Varying a minibinder against a DUF2147 protein

The target is a DUF2147 domain-containing protein from Acidobacteriota: MKHFGKKVFGLLAIAGLSAVATFAQSNLAVGLWKSEEPDKTTLIRTYEENGKLMGKVEKLVKKGVEDTTATCTKCTGESKDKPIAGLPLIWDMKKDGAKWTNGKILEPDTGKVYACKIEPSPDGKKLNVRGSILFLGKTQVWARVE

The starting design is a 69-residue minibinder: QRNFSKAELKRGIREAARIIQAEYPNVTIDVAKALAGDVTPEQLREFLDFIFDRFAGSPRVQALRRLYQ

A model of the two together, with the target as the first chain:
């Protein structure tokens, strides 16, 4: 009787709750994100696949109305002339501590593919996205929607 | 398309970078690296044409682009 109570208290009180607090680290770059531009809003779904961060266009909104008809006319390969809604946008991001690096990001308006780096904010509310090609770099901040 | 000297291409890149970075604060152009001595005139021309095309929506970029046609 006396030994049973001490064992149960020690085990139940400590292990379960402490471990749960750390699970969210990789999830900070996964979600639904909003990219705001003057002429359009893009919703981007990010997800992990085989240890890599991936992303696709979930929805394109122009002038407050969902656009299901715009296509990637300047893209090459499998993305050529595909609808921008549903289009693979980010791929093969490798985990690098709190960041994701060595991936690619597609710019649908130009069909260009950039080297990509991604860093979620510590509170998980923003996604810092940097694309680069040659000597040009471009940084965007996407707001979490989900 | 006219042939331009290395010096003329470098001036174009400096001016394009100035215009673009003033109009697009989230964009960086590494001018020091782009103008390093080991960059060829062909690489300079390719980069200049790339940024002219990428930022063709800017009237100031279009004005500069016309000088390099």

The site lies mostly on the target's strands. Target Ile133, Leu134, Phe135 and Leu136 form a hydrophobic patch around a loop, and the chain continues through Gly137, Lys138 and Thr139, offering backbone hydrogen bonds. Nearby are the more polar target residues Glu107, Thr110, Lys112, Tyr114 and Arg130. The starting binder pairs a short strand with the target's backbone and sets its second and third helices against the patch.

All structures and binding effects here are model predictions, so experiments could tell a different story. Each trial alters the running best, initially the starting design, and is compared with it. Substitutions are always in the binder.

Trial 1. What does Ala34→Glu do in the second helix?

Prediction: The variant is far less likely to bind, by the model, and is set aside. Binder Ala34 rests against target Phe135, and with glutamate there the model cannot place the binder reliably. A plausible reason is that a carboxylate gives up water beside an aromatic ring and gets little in return.

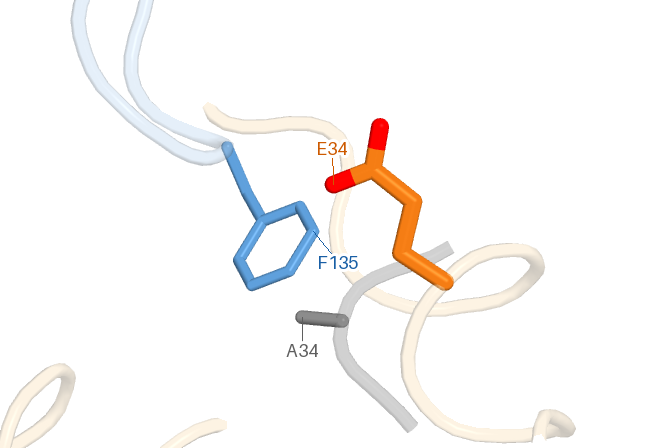
Ala34→Glu beside target Phe135, overlaid on the earlier design's pose, with the old side chain gray, the new one orange and the target blue. Only one of the repeated predictions is pictured each time, with dashes for its possible hydrogen bonds; some don't hold up in repeat predictions, and the text doesn't count them.

Trial 2. How about Val27→Leu in the strand, Ala34→Met in the second helix and Phe47→Met in the third?

Prediction: Together they are predicted to impair binding severely, so the starting design stays. Binder Val27 lies against target Lys138, Ala34 against target Phe135, and Phe47 across target Leu134, Phe135 and Leu136. The variant has no convincing bound arrangement. All the replacements are hydrophobic, which suggests that shape matters too, though none can be blamed individually.

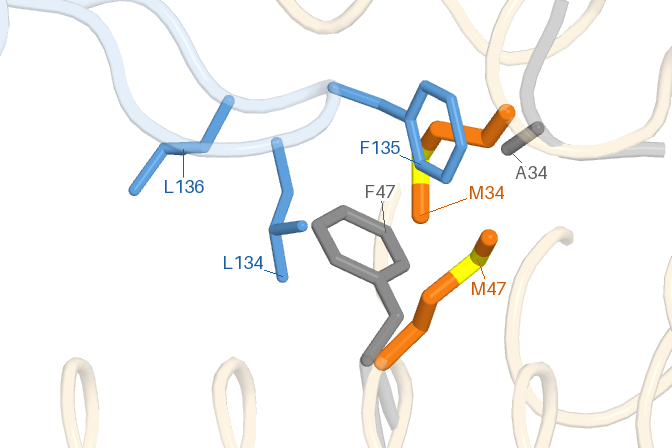
Phe47→Met and Ala34→Met on the earlier design's pose, with target Leu134, Phe135 and Leu136.

Trial 3. What happens when Arg54→Glu reverses a charge in the third helix?

Prediction: The substitution is predicted to improve binding, and it joins the running best. Binder Arg54 forms a salt bridge with target Glu107 and touches Thr110, but sits near the like charge of target Lys138. Glutamate instead forms salt bridges with target Lys112 and Lys138, hydrogen-bonds to Tyr114, and lies against Leu136 and Lys138. It has a like-charged neighbour of its own in target Glu107, but the new partners appear to outweigh that cost.

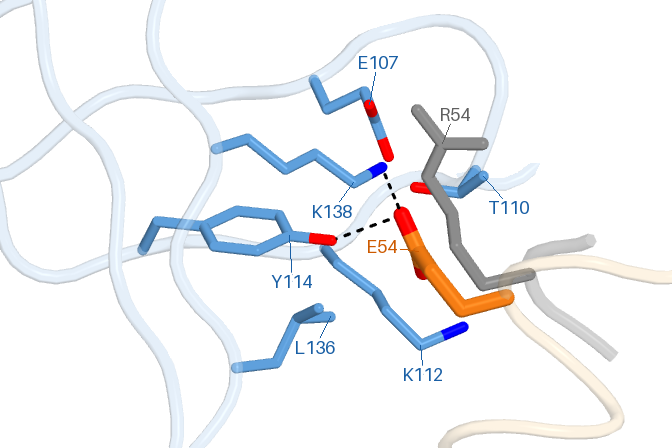
Arg54→Glu among target Glu107, Thr110, Lys112, Tyr114, Leu136 and Lys138.

Trial 4. What is the effect of Glu8→Gln in the first helix?

Prediction: Modelled binding is about the same, and the running best keeps Glu8. Neither side chain makes lasting contact with the target, so removing the charge presumably changes little at the interface.

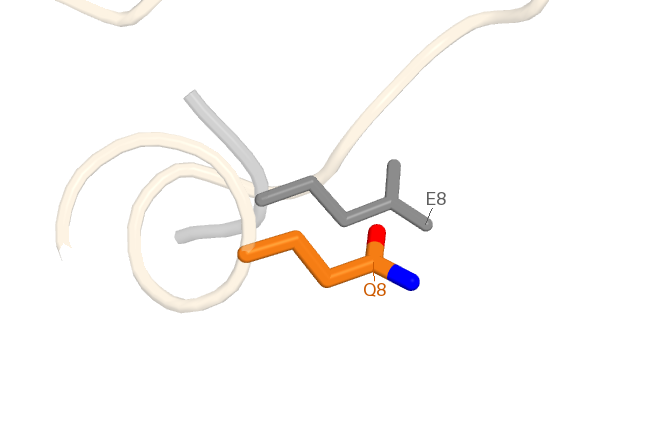
Glu8→Gln, with no target residue near enough to draw.

Trial 5. What does Val27→Leu do to the strand on its own?

Prediction: By the model, this variant is less likely to bind, and valine stays. Binder Val27 only grazes target Leu136, Gly137 and Lys138 in the running best. Leucine presses against target Lys138 and Gln140, and the binder shifts. Binder Asn26 trades its hydrogen bonds to target Thr139 for the backbone of target Glu36, while binder Thr28 switches its backbone partner from target Gly137 to Thr139. The longer side chain seems to push the strand into a less favorable pairing.

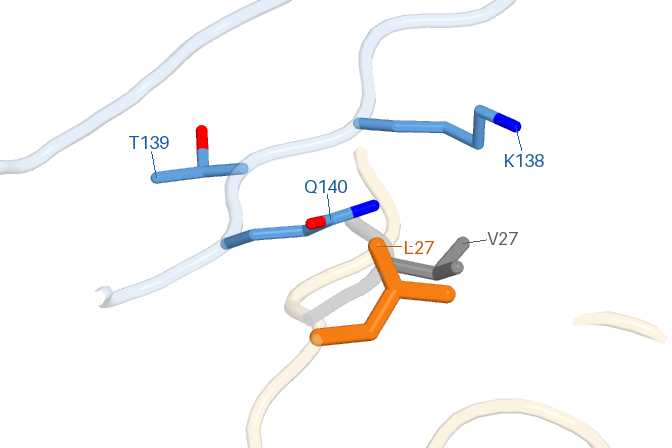
Val27→Leu with target Lys138, Thr139 and Gln140, the old binder overlaid on the new pose.

Trial 6. What comes of Ile29→Val in the strand, Ala34→Leu in the second helix and Phe50→Ala in the third?

Prediction: A large loss of binding is predicted, and the set is dropped. Binder Ile29 meets target Leu136, Ala34 meets target Phe135, and Phe50 spans target Lys112, Ile133, Leu134 and Leu136. The model finds no dependable fit for the variant. Alanine could leave a hollow where the ring lies, but the trial does not isolate that effect.

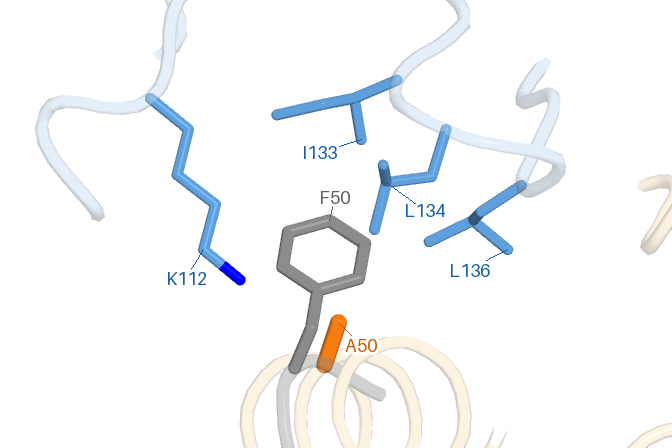
Phe50→Ala with target Lys112, Ile133, Leu134 and Leu136.

Trial 7. And Ile29→Glu, with Asp30→Ser in the following loop and Phe47→Trp?

Prediction: This combination is much less likely to bind, by the model, and is not kept. In the running best, binder Ile29 touches target Leu136, Asp30 pairs its backbone with that of target Phe135, and Phe47 covers target Leu134 and Phe135. The variant's placement is uncertain. A charge beside leucine or an oversized ring could each be costly, and the serine's role is unknown.

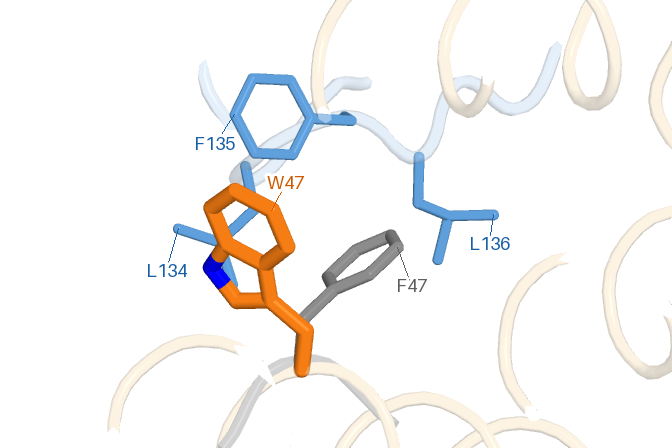
Phe47→Trp on the earlier design's pose, beside target Leu134, Phe135 and Leu136.

Trial 8. How does the binder respond to Lys33→Glu in the second helix and Asp53→Ile in the third?

Prediction: The pair is predicted to impair binding, leaving the running best unchanged. Binder position 33 leans on target Phe135 with either side chain, but Ile53 gives up the salt bridge that Asp53 makes with target Lys112. Binder Val27 and Phe47 gain contact with target Leu136 as Glu54 loses it, and binder Asn26 loses some hydrogen bonding to target Thr139. The missing salt bridge is a reasonable suspect, although Glu33 may contribute.

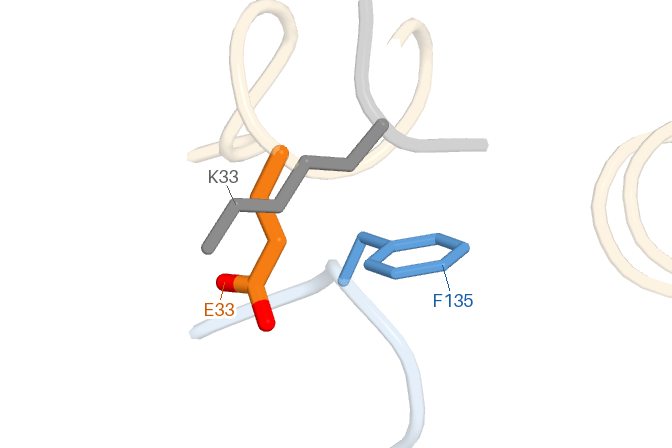
Lys33→Glu next to target Phe135.

Trial 9. What if Ala34→Trp puts a large ring in the second helix?

Prediction: The variant is about as likely to bind, by the model, so alanine remains. Tryptophan still meets target Phe135. Binder Val31 gains contact with that ring while Lys33 loses it, and binder Phe50 comes away from target Leu134. Position 34 apparently can accommodate bulk, which points to charge rather than size as the trouble with glutamate in trial 1.

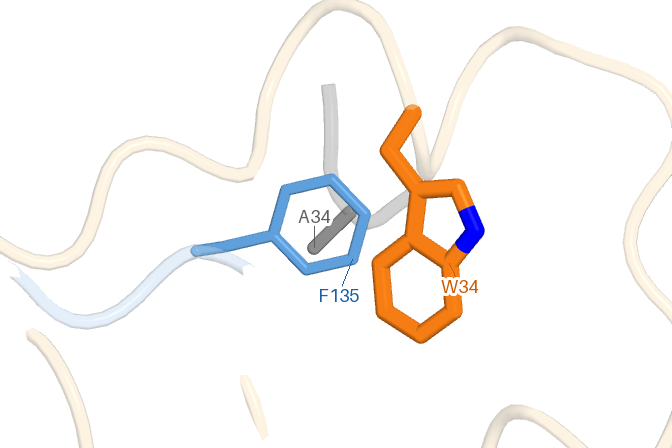
Ala34→Trp at target Phe135, the old binder overlaid on the new pose.

Trial 10. What does Phe50→Lys do in the third helix?

Prediction: It is predicted to impair binding greatly and is discarded. Binder Phe50 sits among target Ile133, Leu134, Leu136 and Lys112, and the lysine variant yields no trustworthy complex. A positive charge probably suits neither the hydrophobic side chains nor the target's own lysine.

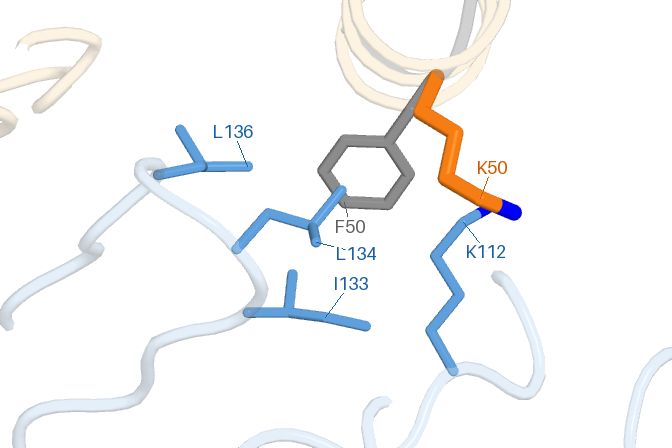
Phe50→Lys on the earlier design's pose, with target Lys112, Ile133, Leu134 and Leu136.

Trial 11. What about Phe47→Glu, a helical turn away?

Prediction: The model makes binding far less likely, and Phe47 stays. Its ring lies against target Leu134 and Phe135, whereas the glutamate variant cannot be positioned with confidence. The substitution likely costs twice, removing nonpolar surface and bringing a charge to a patch that cannot balance it.

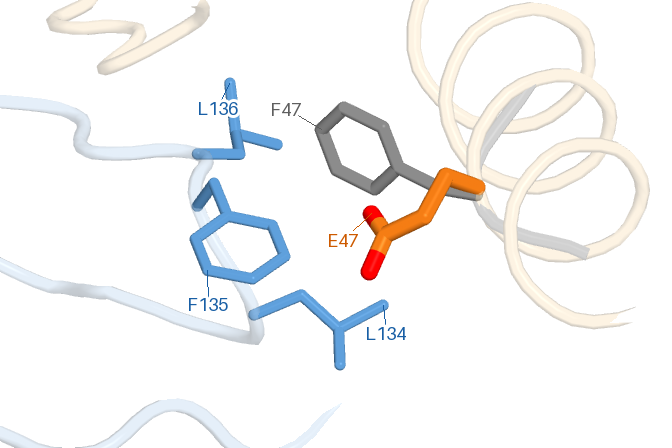
Phe47→Glu on the earlier design's pose, near target Leu134, Phe135 and Leu136.

Trial 12. How do Gln21→Glu in the first helix and Gln43→Glu and Phe47→Tyr in the third fare together?

Prediction: Expected binding falls sharply, and none is carried forward. Neither binder glutamine has a persistent target contact, so suspicion falls on tyrosine, which would add a polar hydroxyl near target Leu134 and Phe135. With no reliable structure of the complex, however, the added negative charges cannot be ruled out.

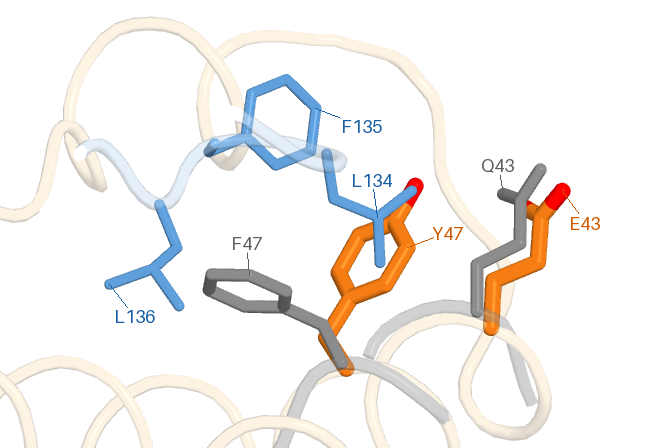
Phe47→Tyr and Gln43→Glu on the earlier design's pose, with target Leu134, Phe135 and Leu136.

Trial 13. What follows from Ile29→Val with Phe50→Leu?

Prediction: This variant is more likely to bind, by the model, and becomes the running best. Binder Leu50 keeps the ring's contacts with target Lys112, Ile133, Leu134 and Leu136. Val29 only brushes target Phe135 and Leu136, where isoleucine rests on Leu136. Elsewhere, binder Val39 reaches target Phe135, Glu46 reaches target Leu134 and Phe47 reaches target Leu136, although Glu54 loses its salt bridge to target Lys112. Smaller hydrophobic side chains may let their neighbours settle closer, but the credit belongs to the pair.

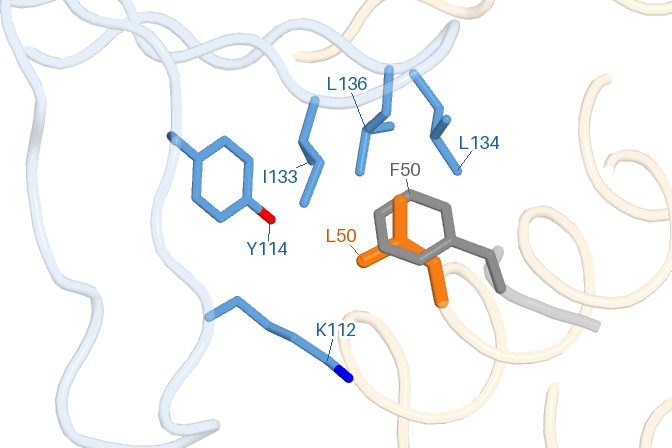
Phe50→Leu among target Lys112, Tyr114, Ile133, Leu134 and Leu136.

Trial 14. What do Glu8→Gln and Lys10→Arg in the first helix do alongside Phe55→Met in the third?

Prediction: They are predicted to improve binding, and all three enter the running best. Binder positions 8 and 10 have no regular target contact before or after. Phe55 touches target Leu136 and Lys138, while methionine keeps only Leu136. Binder Val27 gains contact with target Leu136, and Val39 eases off target Phe135. Flexible methionine may fit more comfortably, but it is not tested alone, and the contacts do not clearly explain the gain.

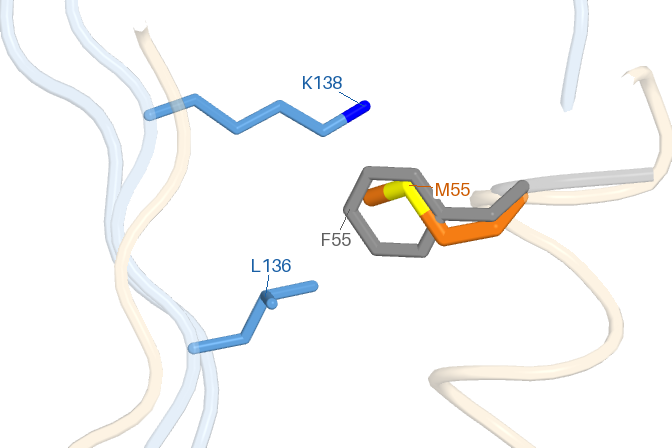
Phe55→Met beside target Leu136 and Lys138.

Trial 15. What happens with Ala34→Ser in the second helix, plus Glu46→Asn and Glu54→Arg in the third?

Prediction: The set is predicted to impair binding heavily and is left behind. Binder Ala34 and Glu46 touch target Phe135 and Leu134, respectively. Binder Glu54 now hydrogen-bonds to target Thr110 and Tyr114 and forms a salt bridge with Lys138. The variant has no clear binding mode. Restoring arginine near that lysine plausibly undoes the gain of trial 3, and the other substitutions may add to the loss.

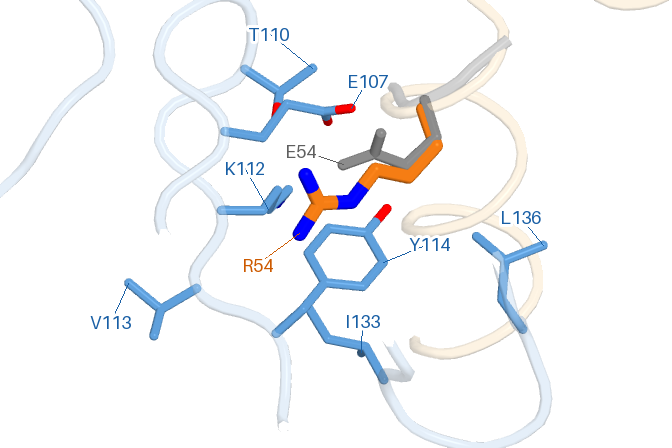
Glu54→Arg on the earlier design's pose, with target residues including Glu107, Thr110, Lys112 and Tyr114.

Trial 16. How about Ile20→Leu in the first helix and Thr28→Met in the strand?

Prediction: Binding becomes much less likely, by the model, and the running best stands. Binder Ile20 scarcely reaches target Leu136, while Thr28 pairs backbone to backbone with target Gly137. Methionine could make that same bond, so the contacts do not explain why the model fails to place this variant. Threonine's preference for strands may matter, as may isoleucine's fit within the binder.

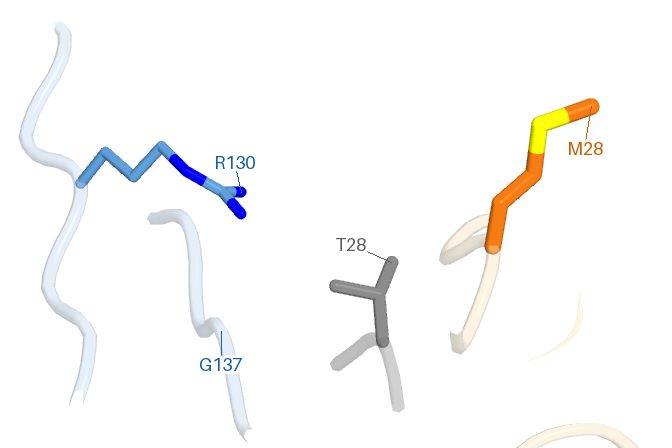
Thr28→Met on the earlier design's pose, with target Arg130 and Gly137.

Trial 17. What is the result of Glu46→Gln and Leu50→Lys in the third helix?

Prediction: Computed binding drops steeply, and neither is retained. Binder Glu46 lies against target Leu134, and Leu50 against the hydrophobic patch and target Lys112. No credible complex emerges for the variant. This echoes trial 10 and suggests again that lysine is a poor match at position 50, though Gln46 is not tested separately.

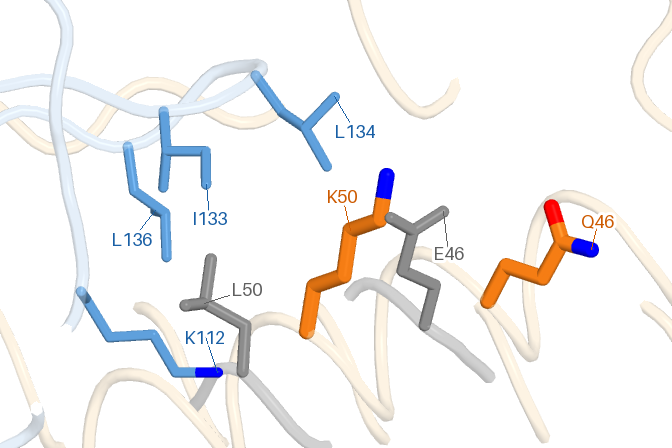
Leu50→Lys and Glu46→Gln with target Lys112, Ile133, Leu134 and Leu136.

Trial 18. What does Ala34→Leu do together with Val39→Met in the loop before the third helix?

Prediction: The pair is predicted to impair binding strongly and is not adopted. Binder Leu34 keeps alanine's contact with target Phe135, and Met39 rests on that ring where valine only skims it. Binder Thr28 gains a hydrogen bond to target Arg130. However, binder Asn26 loses some bonding to target Thr139, Val27 leaves target Leu136 and Glu46 leaves target Leu134. Since Trp34 is tolerated in an earlier design, bulk at 34 alone is an unlikely explanation, but this combination may disturb the wider fit.

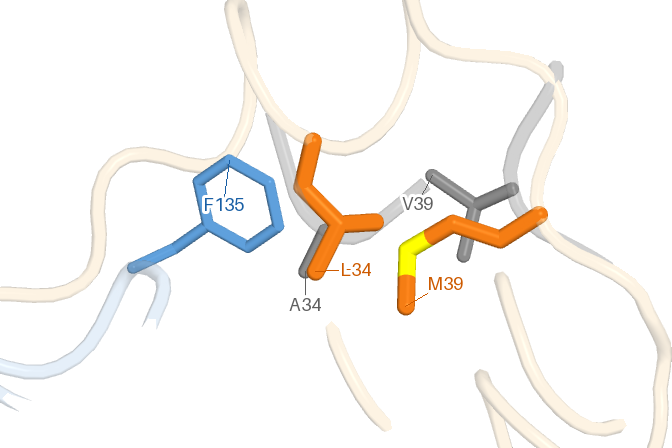
Ala34→Leu and Val39→Met around target Phe135.

The best design overall is the one from trial 14: QRNFSKAQLRRGIREAARIIQAEYPNVTVDVAKALAGDVTPEQLREFLDLIFDEMAGSPRVQALRRLYQ

It carries Glu8→Gln, Lys10→Arg, Ile29→Val, Phe50→Leu, Arg54→Glu and Phe55→Met. By the model, it is far more likely to bind than the starting design, and its interface is predicted with confidence.

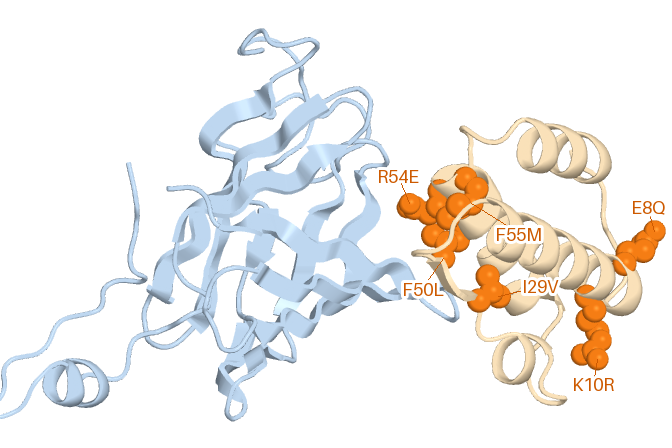
The whole final complex, with the target pale blue, the binder pale orange and the side chains that differ from the start as orange spheres.

Against this target, the predictions favor a binder that pairs with the exposed backbone: binder Asn26, Thr28 and Asp30 bond to target Thr139, Gly137 and Phe135, respectively. Valine suits binder position 27 better than leucine, which shifts that pairing, and threonine is the safer choice at 28.

Over target Ile133 to Leu136, they favor hydrophobic binder side chains: phenylalanine at 47, leucine at 50 together with valine at 29, and methionine at 55, though the last is tested only in combination. Alanine is enough at 34, and tryptophan brings no clear gain. Glutamate at 34 or 47 and lysine at 50 are the clearest things to avoid, and every variant that replaces Phe47 is predicted to bind far worse.

Beside the patch, the predictions favor acidic side chains, with binder Asp53 facing target Lys112 and binder Glu54, in preference to arginine, meeting target Lys138, Thr110 and Tyr114.